# Substitutions in an antibody Fv against an archaeal HMA domain

How do you grip a surface that offers so few side chains? The site on this HMA domain-containing protein from Archaeoglobales centres on a glycine-rich helix and its neighbouring cysteine-containing loop, with exposed backbone, small hydrophobic patches and charges at the rim. The structures and binding outcomes here are computational predictions, and none has been measured.

Target: MKVRLELSGLSCGGCIGVVKATLENAGAKVEKITLKEVEIEIEGDVEKYLKAIKEVGYDAKLKGKS

Starting Fv: VH: QVQLQESGPGLVKPSETLSLTCTVSGGSISDPRYVWTWIRQSPGKGLEWIGHIVVFGKAYYNPSLKSRLTISIDTSKTQFSLKLSSVTAADTAIYYCVRLDTLTGLDIWGQGTMVTVSS VL: DIQMTQSPSSLSASVGDRVTITCQASQDIEKPLNWYQQKPGKAPKLLIYDATKLQTGVPSRFSGSGSGTDFTFTISSLQPEDIATYFCQHDYITTSAFGGGTKVEIK

Folding the sequences together gives this model.
Amino acid sequence: MKVRLELSGLSCGGCIGVVKATLENAGAKVEKITLKEVEIEIEGDVEKYLKAIKEVGYDAKLKGKS
Amino acid sequence: QVQLQESGPGLVKPSETLSLTCTVSGGSISDPRYVWTWIRQSPGKGLEWIGHIVVFGKAYYNPSLKSRLTISIDTSKTQFSLKLSSVTAADTAIYYCVRLDTLTGLDIWGQGTMVTVSS
Amino acid sequence: DIQMTQSPSSLSASVGDRVTITCQASQDIEKPLNWYQQKPGKAPKLLIYDATKLQTGVPSRFSGSGSGTDFTFTISSLQPEDIATYFCQHDYITTSAFGGGTKVEIK
Repeated sequence: MKVRLELSGLSCGGCIGVVKATLENAGAKVEKITLKEVEIEIEGDVEKYLKAIKEVGYDAKLKGKS
Repeated sequence: QVQLQESGPGLVKPSETLSLTCTVSGGSISDPRYVWTWIRQSPGKGLEWIGHIVVFGKAYYNPSLKSRLTISIDTSKTQFSLKLSSVTAADTAIYYCVRLDTLTGLDIWGQGTMVTVSS
Repeated sequence: DIQMTQSPSSLSASVGDRVTITCQASQDIEKPLNWYQQKPGKAPKLLIYDATKLQTGVPSRFSGSGSGTDFTFTISSLQPEDIATYFCQHDYITTSAFGGGTKVEIK
């Protein structure tokens, strides 16, 4: 299942690296990522991934599913 | 006060592997706010970003070096390291380890260590 | 791969002069562009981050502007201690690159 998350709190490429690594560690396939948005391929509940992003100091909201 | 110090051989023979370690003192390297970075500087290429390593040990590399490059981290020793294989004279440079503060930029630099690739 | 083209490569100015240095990115990098000062024999020092924000402890005569592809660094009134080489650096997506540097000297 592909989902899009709106990201907040990212100001640099290092932040993007942290978020990408966090999502991959949680089991997501990261398709596209910018300072403002990420598209991931996941199995199961999106809340797992939202919590993982919050734990590393950023915030994310479900924007849509496709 | 966080400090970074590079260590490793200053002379490496062509075709061999350059290996450097950065020791981080006065802080932890487990905080996801910080990203641990290698940068080099030479007269011919100026400042060059080599790569960096983030939380969970994920490394990101300069595409021009990626095929020869490994960056790793040891959180128990508060160290991160660089291995660059198959070196040539073009890899002669001052090598810096640097902290990236994700809220600002490359804010804490090591002194730098000169590495010469020569027969 | 994003290249940073920095100009000029060197400049000479008098104490009190306004100094302007530019960087151009080969593609739109939005805003994560930083400026560093390097004095001979020393590591670079962060001055400006996110194109416009002043690092703690940096004098207010230093400033930055721009977004997208075109970025400018300004010293409003050059001081003798500002003799150095200045570098821009993008920190966009998962890679980074530096400009070629600008050597600033006093006439």

Numbering is sequential along each chain. Antibody residues are marked VH or VL, and unmarked residues are the target's. Each variant is built on and compared with the incumbent, the best design so far.

## VH Tyr60 to Phe, VL Asp91 to Ser

VH Tyr60 lies against Gly17 and Lys20 and hydrogen-bonds to the Gly17 backbone. VL Asp91 touches Cys12 and forms a backbone-to-backbone hydrogen bond with Gly13. With Phe and Ser in their places, the modelled interaction gets much weaker. No reliable pose emerges. Losing the tyrosine hydroxyl is a plausible cause, though Ser may contribute.

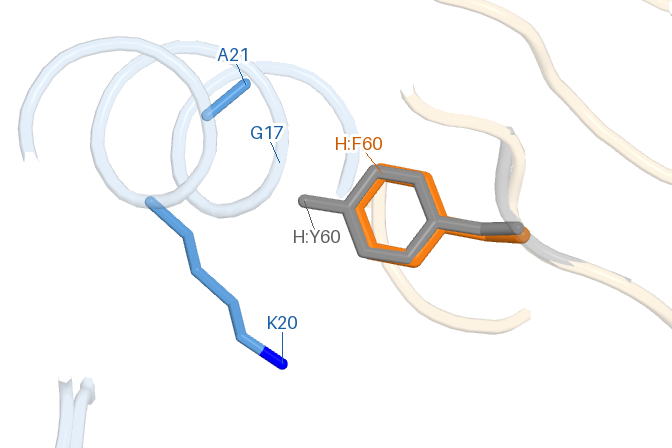
VH Tyr60 to Phe, overlaid on the earlier pose near Gly17, Lys20 and Ala21, with the old side chain gray, the new orange and the target blue. Each close-up shows one of several predicted models, with close polar atoms joined by dashes; the text counts only contacts that most of the models share.

## VL Asp50 to Tyr, VL Tyr92 to Leu

These positions only graze Ser11 and Gly13, respectively. Substituting both is predicted to be severely damaging. The complex cannot be placed with confidence, and such faint original contacts do not explain why.

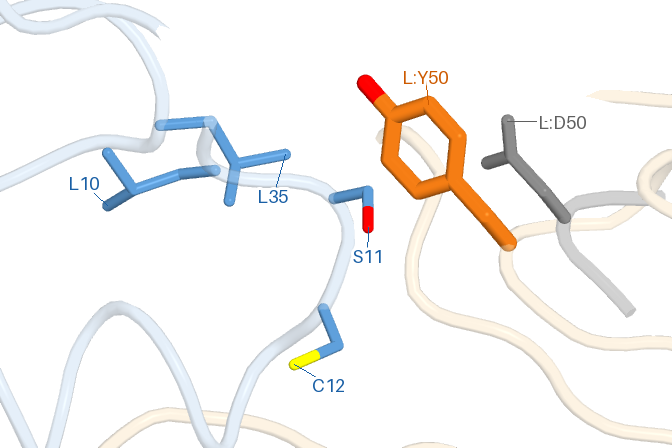
VL Asp50 to Tyr beside Leu10, Ser11, Cys12 and Leu35.

## VH Asp31 to Ser, VL Thr94 to Ile

VH Asp31 has no consistent target contact, while VL Thr94 brushes Gly13, Ile16 and Gly17. The variant is a better predicted binder and becomes the incumbent. VH Ser31 stays off the target, but VL Ile94 settles against Ile16. That hydrophobic pairing probably helps, even as VH Thr102 loses a hydrogen bond to Tyr58.

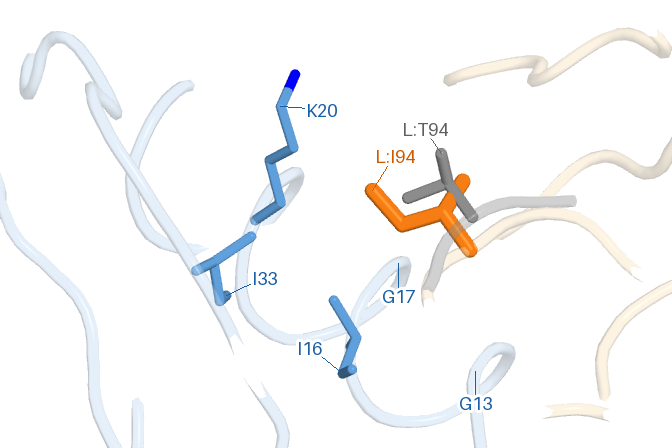
VL Thr94 to Ile among Gly13, Ile16, Gly17, Lys20 and Ile33.

## VH Pro32 to His, VH Phe56 to Leu

VH Pro32 rests on Val56, and VH Phe56 covers Ala21, Thr22 and Asn25. The modelled interaction gets stronger, so both substitutions are kept. His and Leu retain the same partners, while VH Val54 leaves Gly17. The contacts offer no clear explanation, although this stretch of helix apparently does not need an aromatic ring at VH 56.

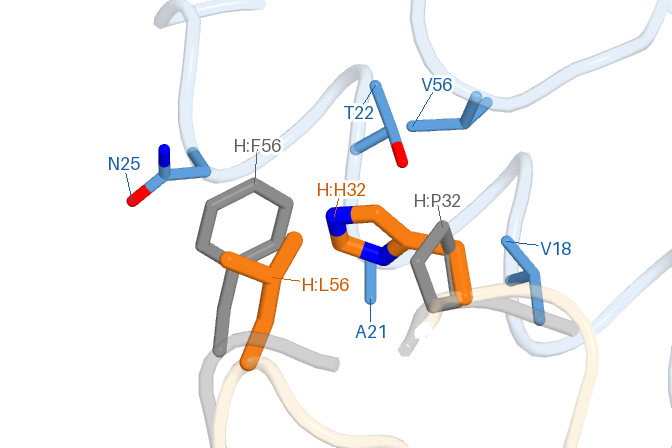
VH Phe56 to Leu and VH Pro32 to His with Val18, Ala21, Thr22, Asn25 and Val56.

## VH Val54 to Pro, VL Tyr92 to Val

VH Val54 touches Val18. VL Tyr92 now leans on Leu35 and bonds backbone-to-backbone with Gly13. The pair is predicted to be strongly deleterious, leaving no dependable pose. Proline may distort CDR-H2, and valine may be too short to reach Leu35.

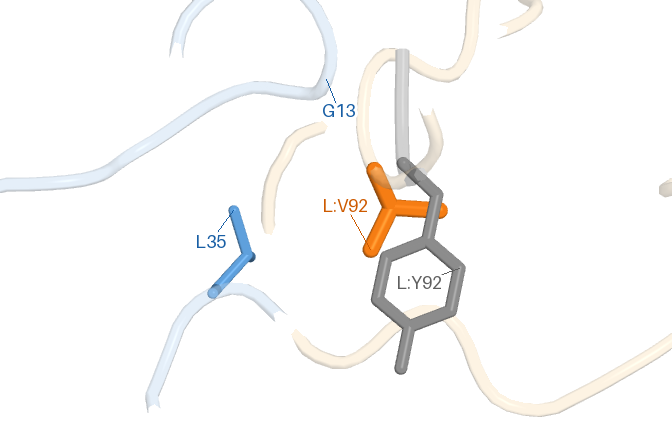
VL Tyr92 to Val near Gly13 and Leu35.

## VL Asp91 to Glu, VL Ile94 to Pro

VL Asp91 contacts Cys12 and now bonds to the Gly13 backbone through both its main chain and side chain. VL Ile94 meets Ile16. This variant is a far poorer predicted binder. Glu and Pro keep those partners, but the side-chain bond disappears, as do the VL Tyr92 bond to Gly13 and the VL Ile93 contact with Ile16. Losses along CDR-L3 suggest a disturbed loop.

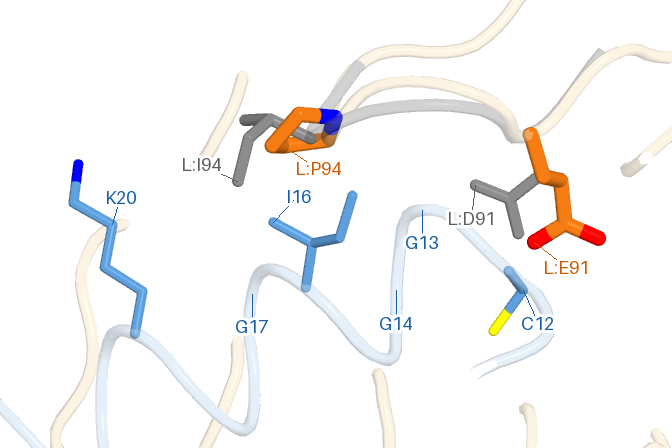
VL Asp91 to Glu and VL Ile94 to Pro around Cys12, Gly13, Gly14, Ile16, Gly17 and Lys20.

## VH Leu100 to Asn, VL Glu30 to Val

VH Leu100 skims Gly14, and VL Glu30 lightly touches Leu35 and Lys36. The modelled interaction weakens sharply. Asn still skims Gly14, while Val loses touch with the target. These small differences explain little; perhaps the leucine supports the shape of CDR-H3.

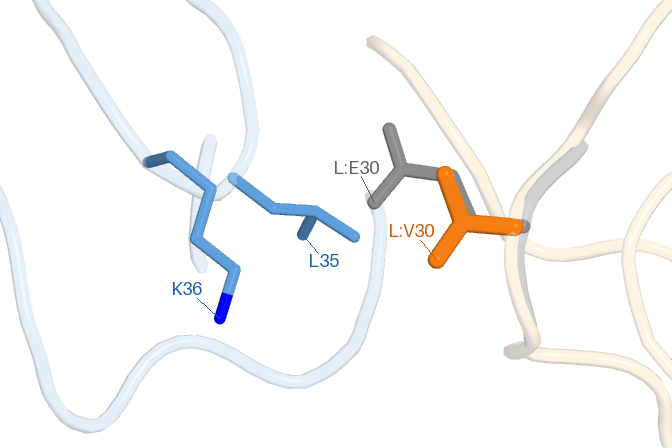
VL Glu30 to Val near Leu35 and Lys36.

## VH Tyr60 to Gly, VL Asp91 to Gly

These residues hydrogen-bond to the backbone at Gly17 and Gly13, respectively, and VL Asp91 also touches Cys12. Glycine at both is predicted to be highly damaging. No trustworthy pose remains, probably because it strips away contact surface and loosens both loops.

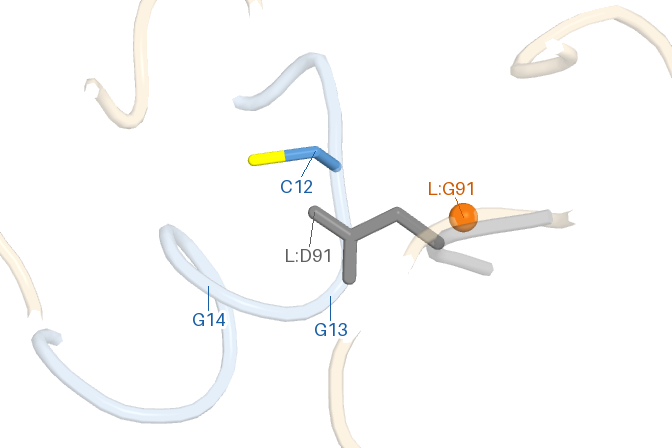
VL Asp91 to Gly, overlaid on the earlier pose near Cys12, Gly13 and Gly14.

## VH Leu56 to Ile, VH Lys58 to Arg, VH Leu100 to Phe

VH Leu56 spans Ala21, Thr22 and Asn25. VH Lys58 touches Ala21 near the like-charged Lys20, and VH Leu100 grazes Gly14. The result is a much poorer predicted binder. Arg gains a salt bridge to Glu24 but stays near Lys20, Phe presses against Cys12 and Gly14, and Ile loses Thr22. Added contacts do not guarantee a better fit, and the ring may crowd the start of the helix.

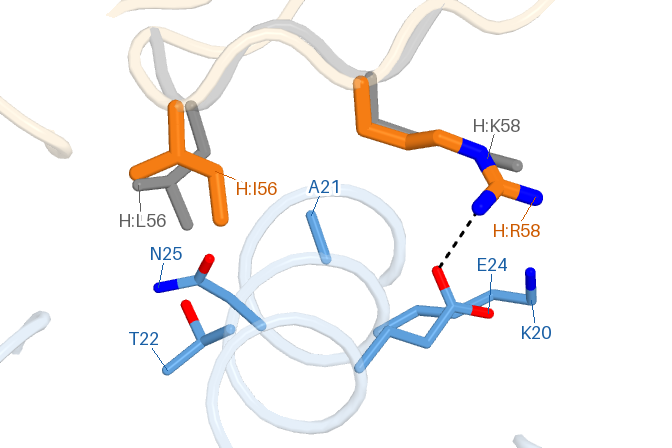
VH Lys58 to Arg and VH Leu56 to Ile along Lys20, Ala21, Thr22, Glu24 and Asn25.

## VH Leu103 to Lys, VL Pro32 to Val, VL Ile93 to Thr

VH Leu103 has no regular partner on the target. VL Pro32 touches Cys12 and Leu35, and VL Ile93 touches Ile16 and Thr34. Together the substitutions are predicted to be beneficial, giving a new incumbent.

Lys brushes Ser11, Val keeps only Cys12, and Thr grazes Gly13 and Ile16. The VL Asp91 side chain and VL Tyr92 backbone lose their bonds to Gly13. However, VH His32 gains Val18, VH Val54 regains Gly17 and VH Thr102 picks up Cys12. VH may be seating better, though no single substitution can be credited.

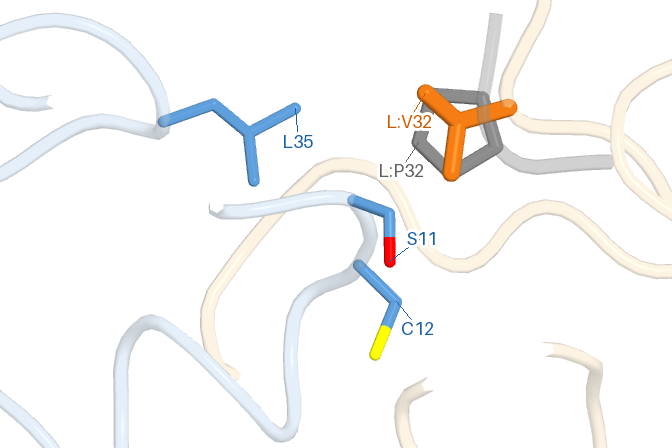
VL Pro32 to Val beside Ser11, Cys12 and Leu35.

## VH Leu100 to Val, VL Asp91 to Pro, VL Tyr92 to Phe

VH Leu100 lightly contacts Cys12 and Gly14, VL Asp91 engages Cys12 and Gly13, and VL Tyr92 lies on Leu35. The modelled interaction gets far weaker, with no credible pose. Proline is a natural suspect because it restricts the backbone that bonds to Gly13, but the other substitutions cannot be cleared.

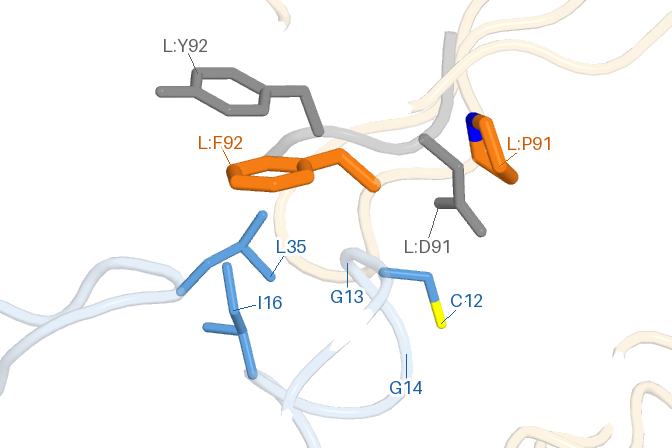
VL Tyr92 to Phe and VL Asp91 to Pro, overlaid on the earlier pose near Cys12, Gly13, Gly14, Ile16 and Leu35.

## VH His32 to Leu, VH Ala59 to Pro

VH His32 bridges Val18 and Val56, while VH Ala59 makes no lasting target contact. The combination is predicted to be very deleterious. Leu keeps both valines and Pro stays off the target. However, VH Tyr60 moves its hydrogen bond from the Gly17 backbone to that of Ala21, and VH Val54 leaves Gly17. The adjacent proline may be displacing the tyrosine.

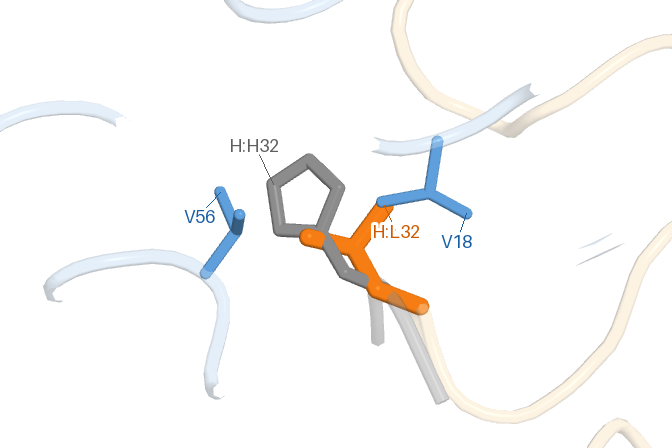
VH His32 to Leu with Val18 and Val56.

## VH His32 to Met, VH Val54 to Tyr, VL Ile94 to Thr

VH His32 contacts Val18 and Val56, VH Val54 covers Gly17 and Val18, and VL Ile94 meets Ile16 and Gly17. Predicted binding is far poorer. Met keeps its partners, Tyr extends to Ala21, and Thr trades Ile16 for Lys20. The pose shifts, pulling VH Val35 off Gly14 and VH Leu56 off Ala21 and Thr22. The large ring probably pushes the helix aside.

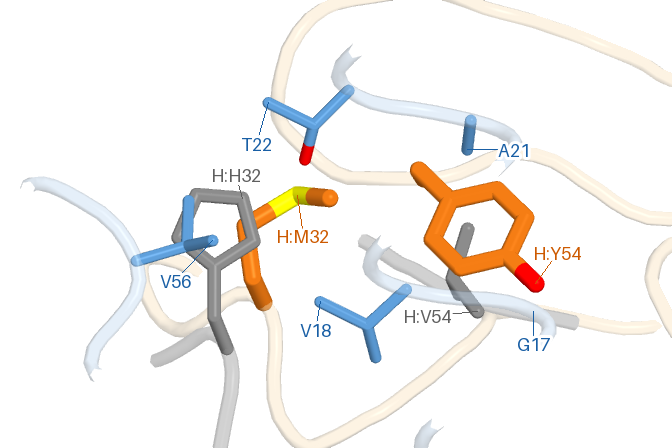
VH Val54 to Tyr and VH His32 to Met with Gly17, Val18, Ala21, Thr22 and Val56.

## VH Val54 to Leu, VH Lys58 to Asn

VH Val54 sits over Gly17 and Val18, and VH Lys58 touches Ala21. The modelled interaction gets weaker. Asn keeps Ala21, but Leu holds only Val18, while VH His32 loses Val18 and VH Leu56 loses Thr22. Even a modest increase in bulk at VH 54 may unseat its neighbours.

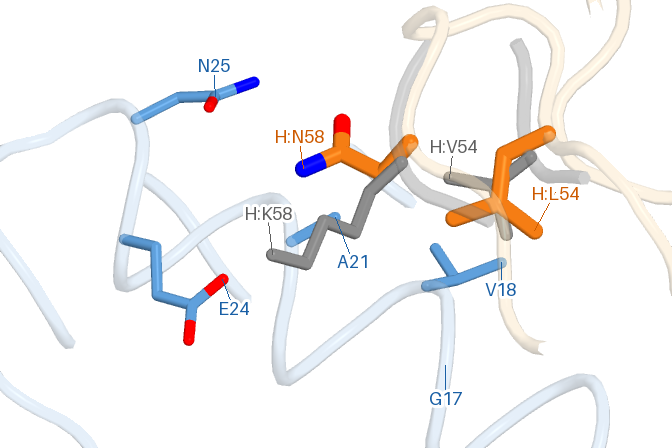
VH Val54 to Leu and VH Lys58 to Asn near Gly17, Val18, Ala21, Glu24 and Asn25.

## VL Val32 to Ile, VL Asp91 to Ser

Both original residues touch Cys12, and VL Asp91 has its backbone bond to Gly13. The pair is predicted to be neutral, so the incumbent stays. Ile adds Leu35, while Ser gives up Cys12 but preserves the bond. Since Ser can work here, suspicion for the first variant falls more on VH Tyr60 to Phe, although the background differs.

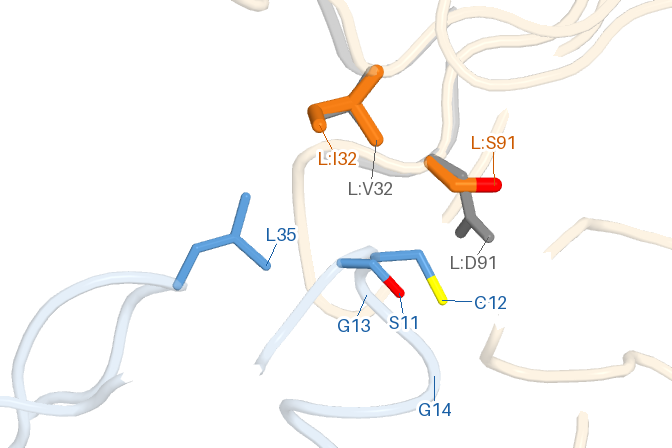
VL Val32 to Ile and VL Asp91 to Ser around Ser11, Cys12, Gly13, Gly14 and Leu35.

## VL Glu30 to Asp, VL Asp91 to Asn

VL Glu30 now forms a salt bridge with Lys36, and VL Asp91 contacts Cys12 and Gly13. The substitutions are predicted to be tolerated, without a gain, and are not kept. The shorter Asp loses the bridge, while Asn retains both partners. VH Thr102 gains Gly14 and VL Ile94 gains Lys20. Neither the bridge nor a charge at VL 91 seems essential.

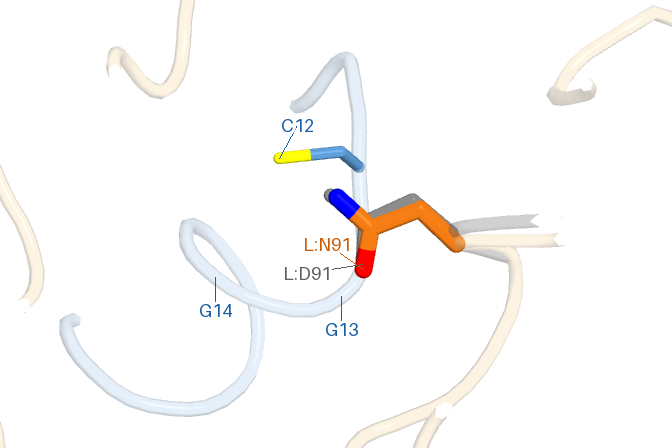
VL Asp91 to Asn beside Cys12, Gly13 and Gly14.

## VH Tyr60 to Arg, VL Asp91 to Glu

VH Tyr60 rests on Gly17 and bonds to its backbone, while VL Asp91 holds Cys12 and Gly13. This is a poorer predicted binder. Glu keeps its partners. Arg forms a salt bridge with Glu24 but lies against the positive Lys20 and abandons Gly17, as does VH Val54. The ion pair seems a poor trade for a close fit to the backbone.

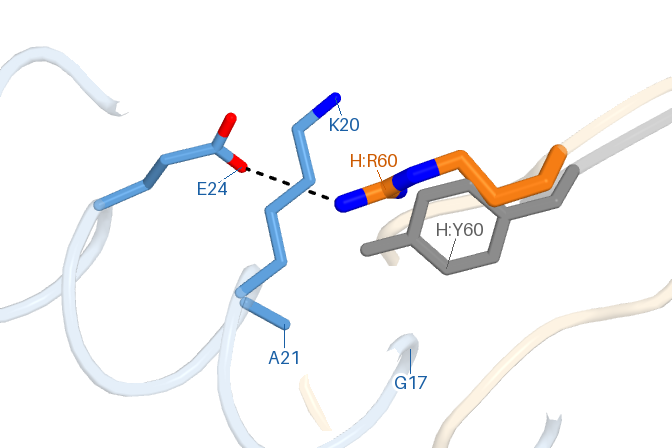
VH Tyr60 to Arg with Gly17, Lys20, Ala21 and Glu24.

## What this target wants from a binder

The tenth variant is the best overall and a far better predicted binder than the start, with a confidently modelled interface. It carries Ser31, His32, Leu56 and Lys103 in VH, and Val32, Thr93 and Ile94 in VL.

Final Fv: VH: QVQLQESGPGLVKPSETLSLTCTVSGGSISSHRYVWTWIRQSPGKGLEWIGHIVVLGKAYYNPSLKSRLTISIDTSKTQFSLKLSSVTAADTAIYYCVRLDTKTGLDIWGQGTMVTVSS VL: DIQMTQSPSSLSASVGDRVTITCQASQDIEKVLNWYQQKPGKAPKLLIYDATKLQTGVPSRFSGSGSGTDFTFTISSLQPEDIATYFCQHDYTITSAFGGGTKVEIK

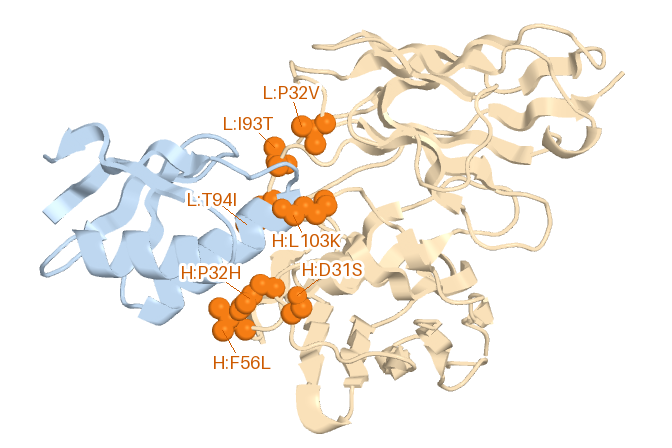
The final complex, with the target pale blue, the binder pale orange and side chains that differ from the start as orange spheres.

The predictions favor hydrogen bonds to the exposed backbone, from VH Tyr60 at Gly17 and the VL 91 main chain at Gly13. VH Thr102 adds a backbone bond to Ser11 and covers both cysteines. VL 91 accepts the small polar Asp, Asn or Ser, whereas variants containing Glu, Gly or Pro there fare worse.

Around these bonds, the models prefer compact hydrophobic side chains: VH Val54 on Gly17 and Val18, VH Leu56 on Ala21 and Thr22, VL Val or Ile at 32 on Cys12, and VL Ile94 on Ile16. VH Val35 covers Gly14, VH His32 spans Val18 and Val56, and VL Tyr92 covers Leu35.

The predictions argue against extra bulk at VH 54, new prolines in CDR-H2 or CDR-L3, and replacing VH Tyr60, VH Leu100 or VL Tyr92, though all these were tested only in combinations. Salt bridges at the rim appear to matter less than a close fit along the glycine-rich helix.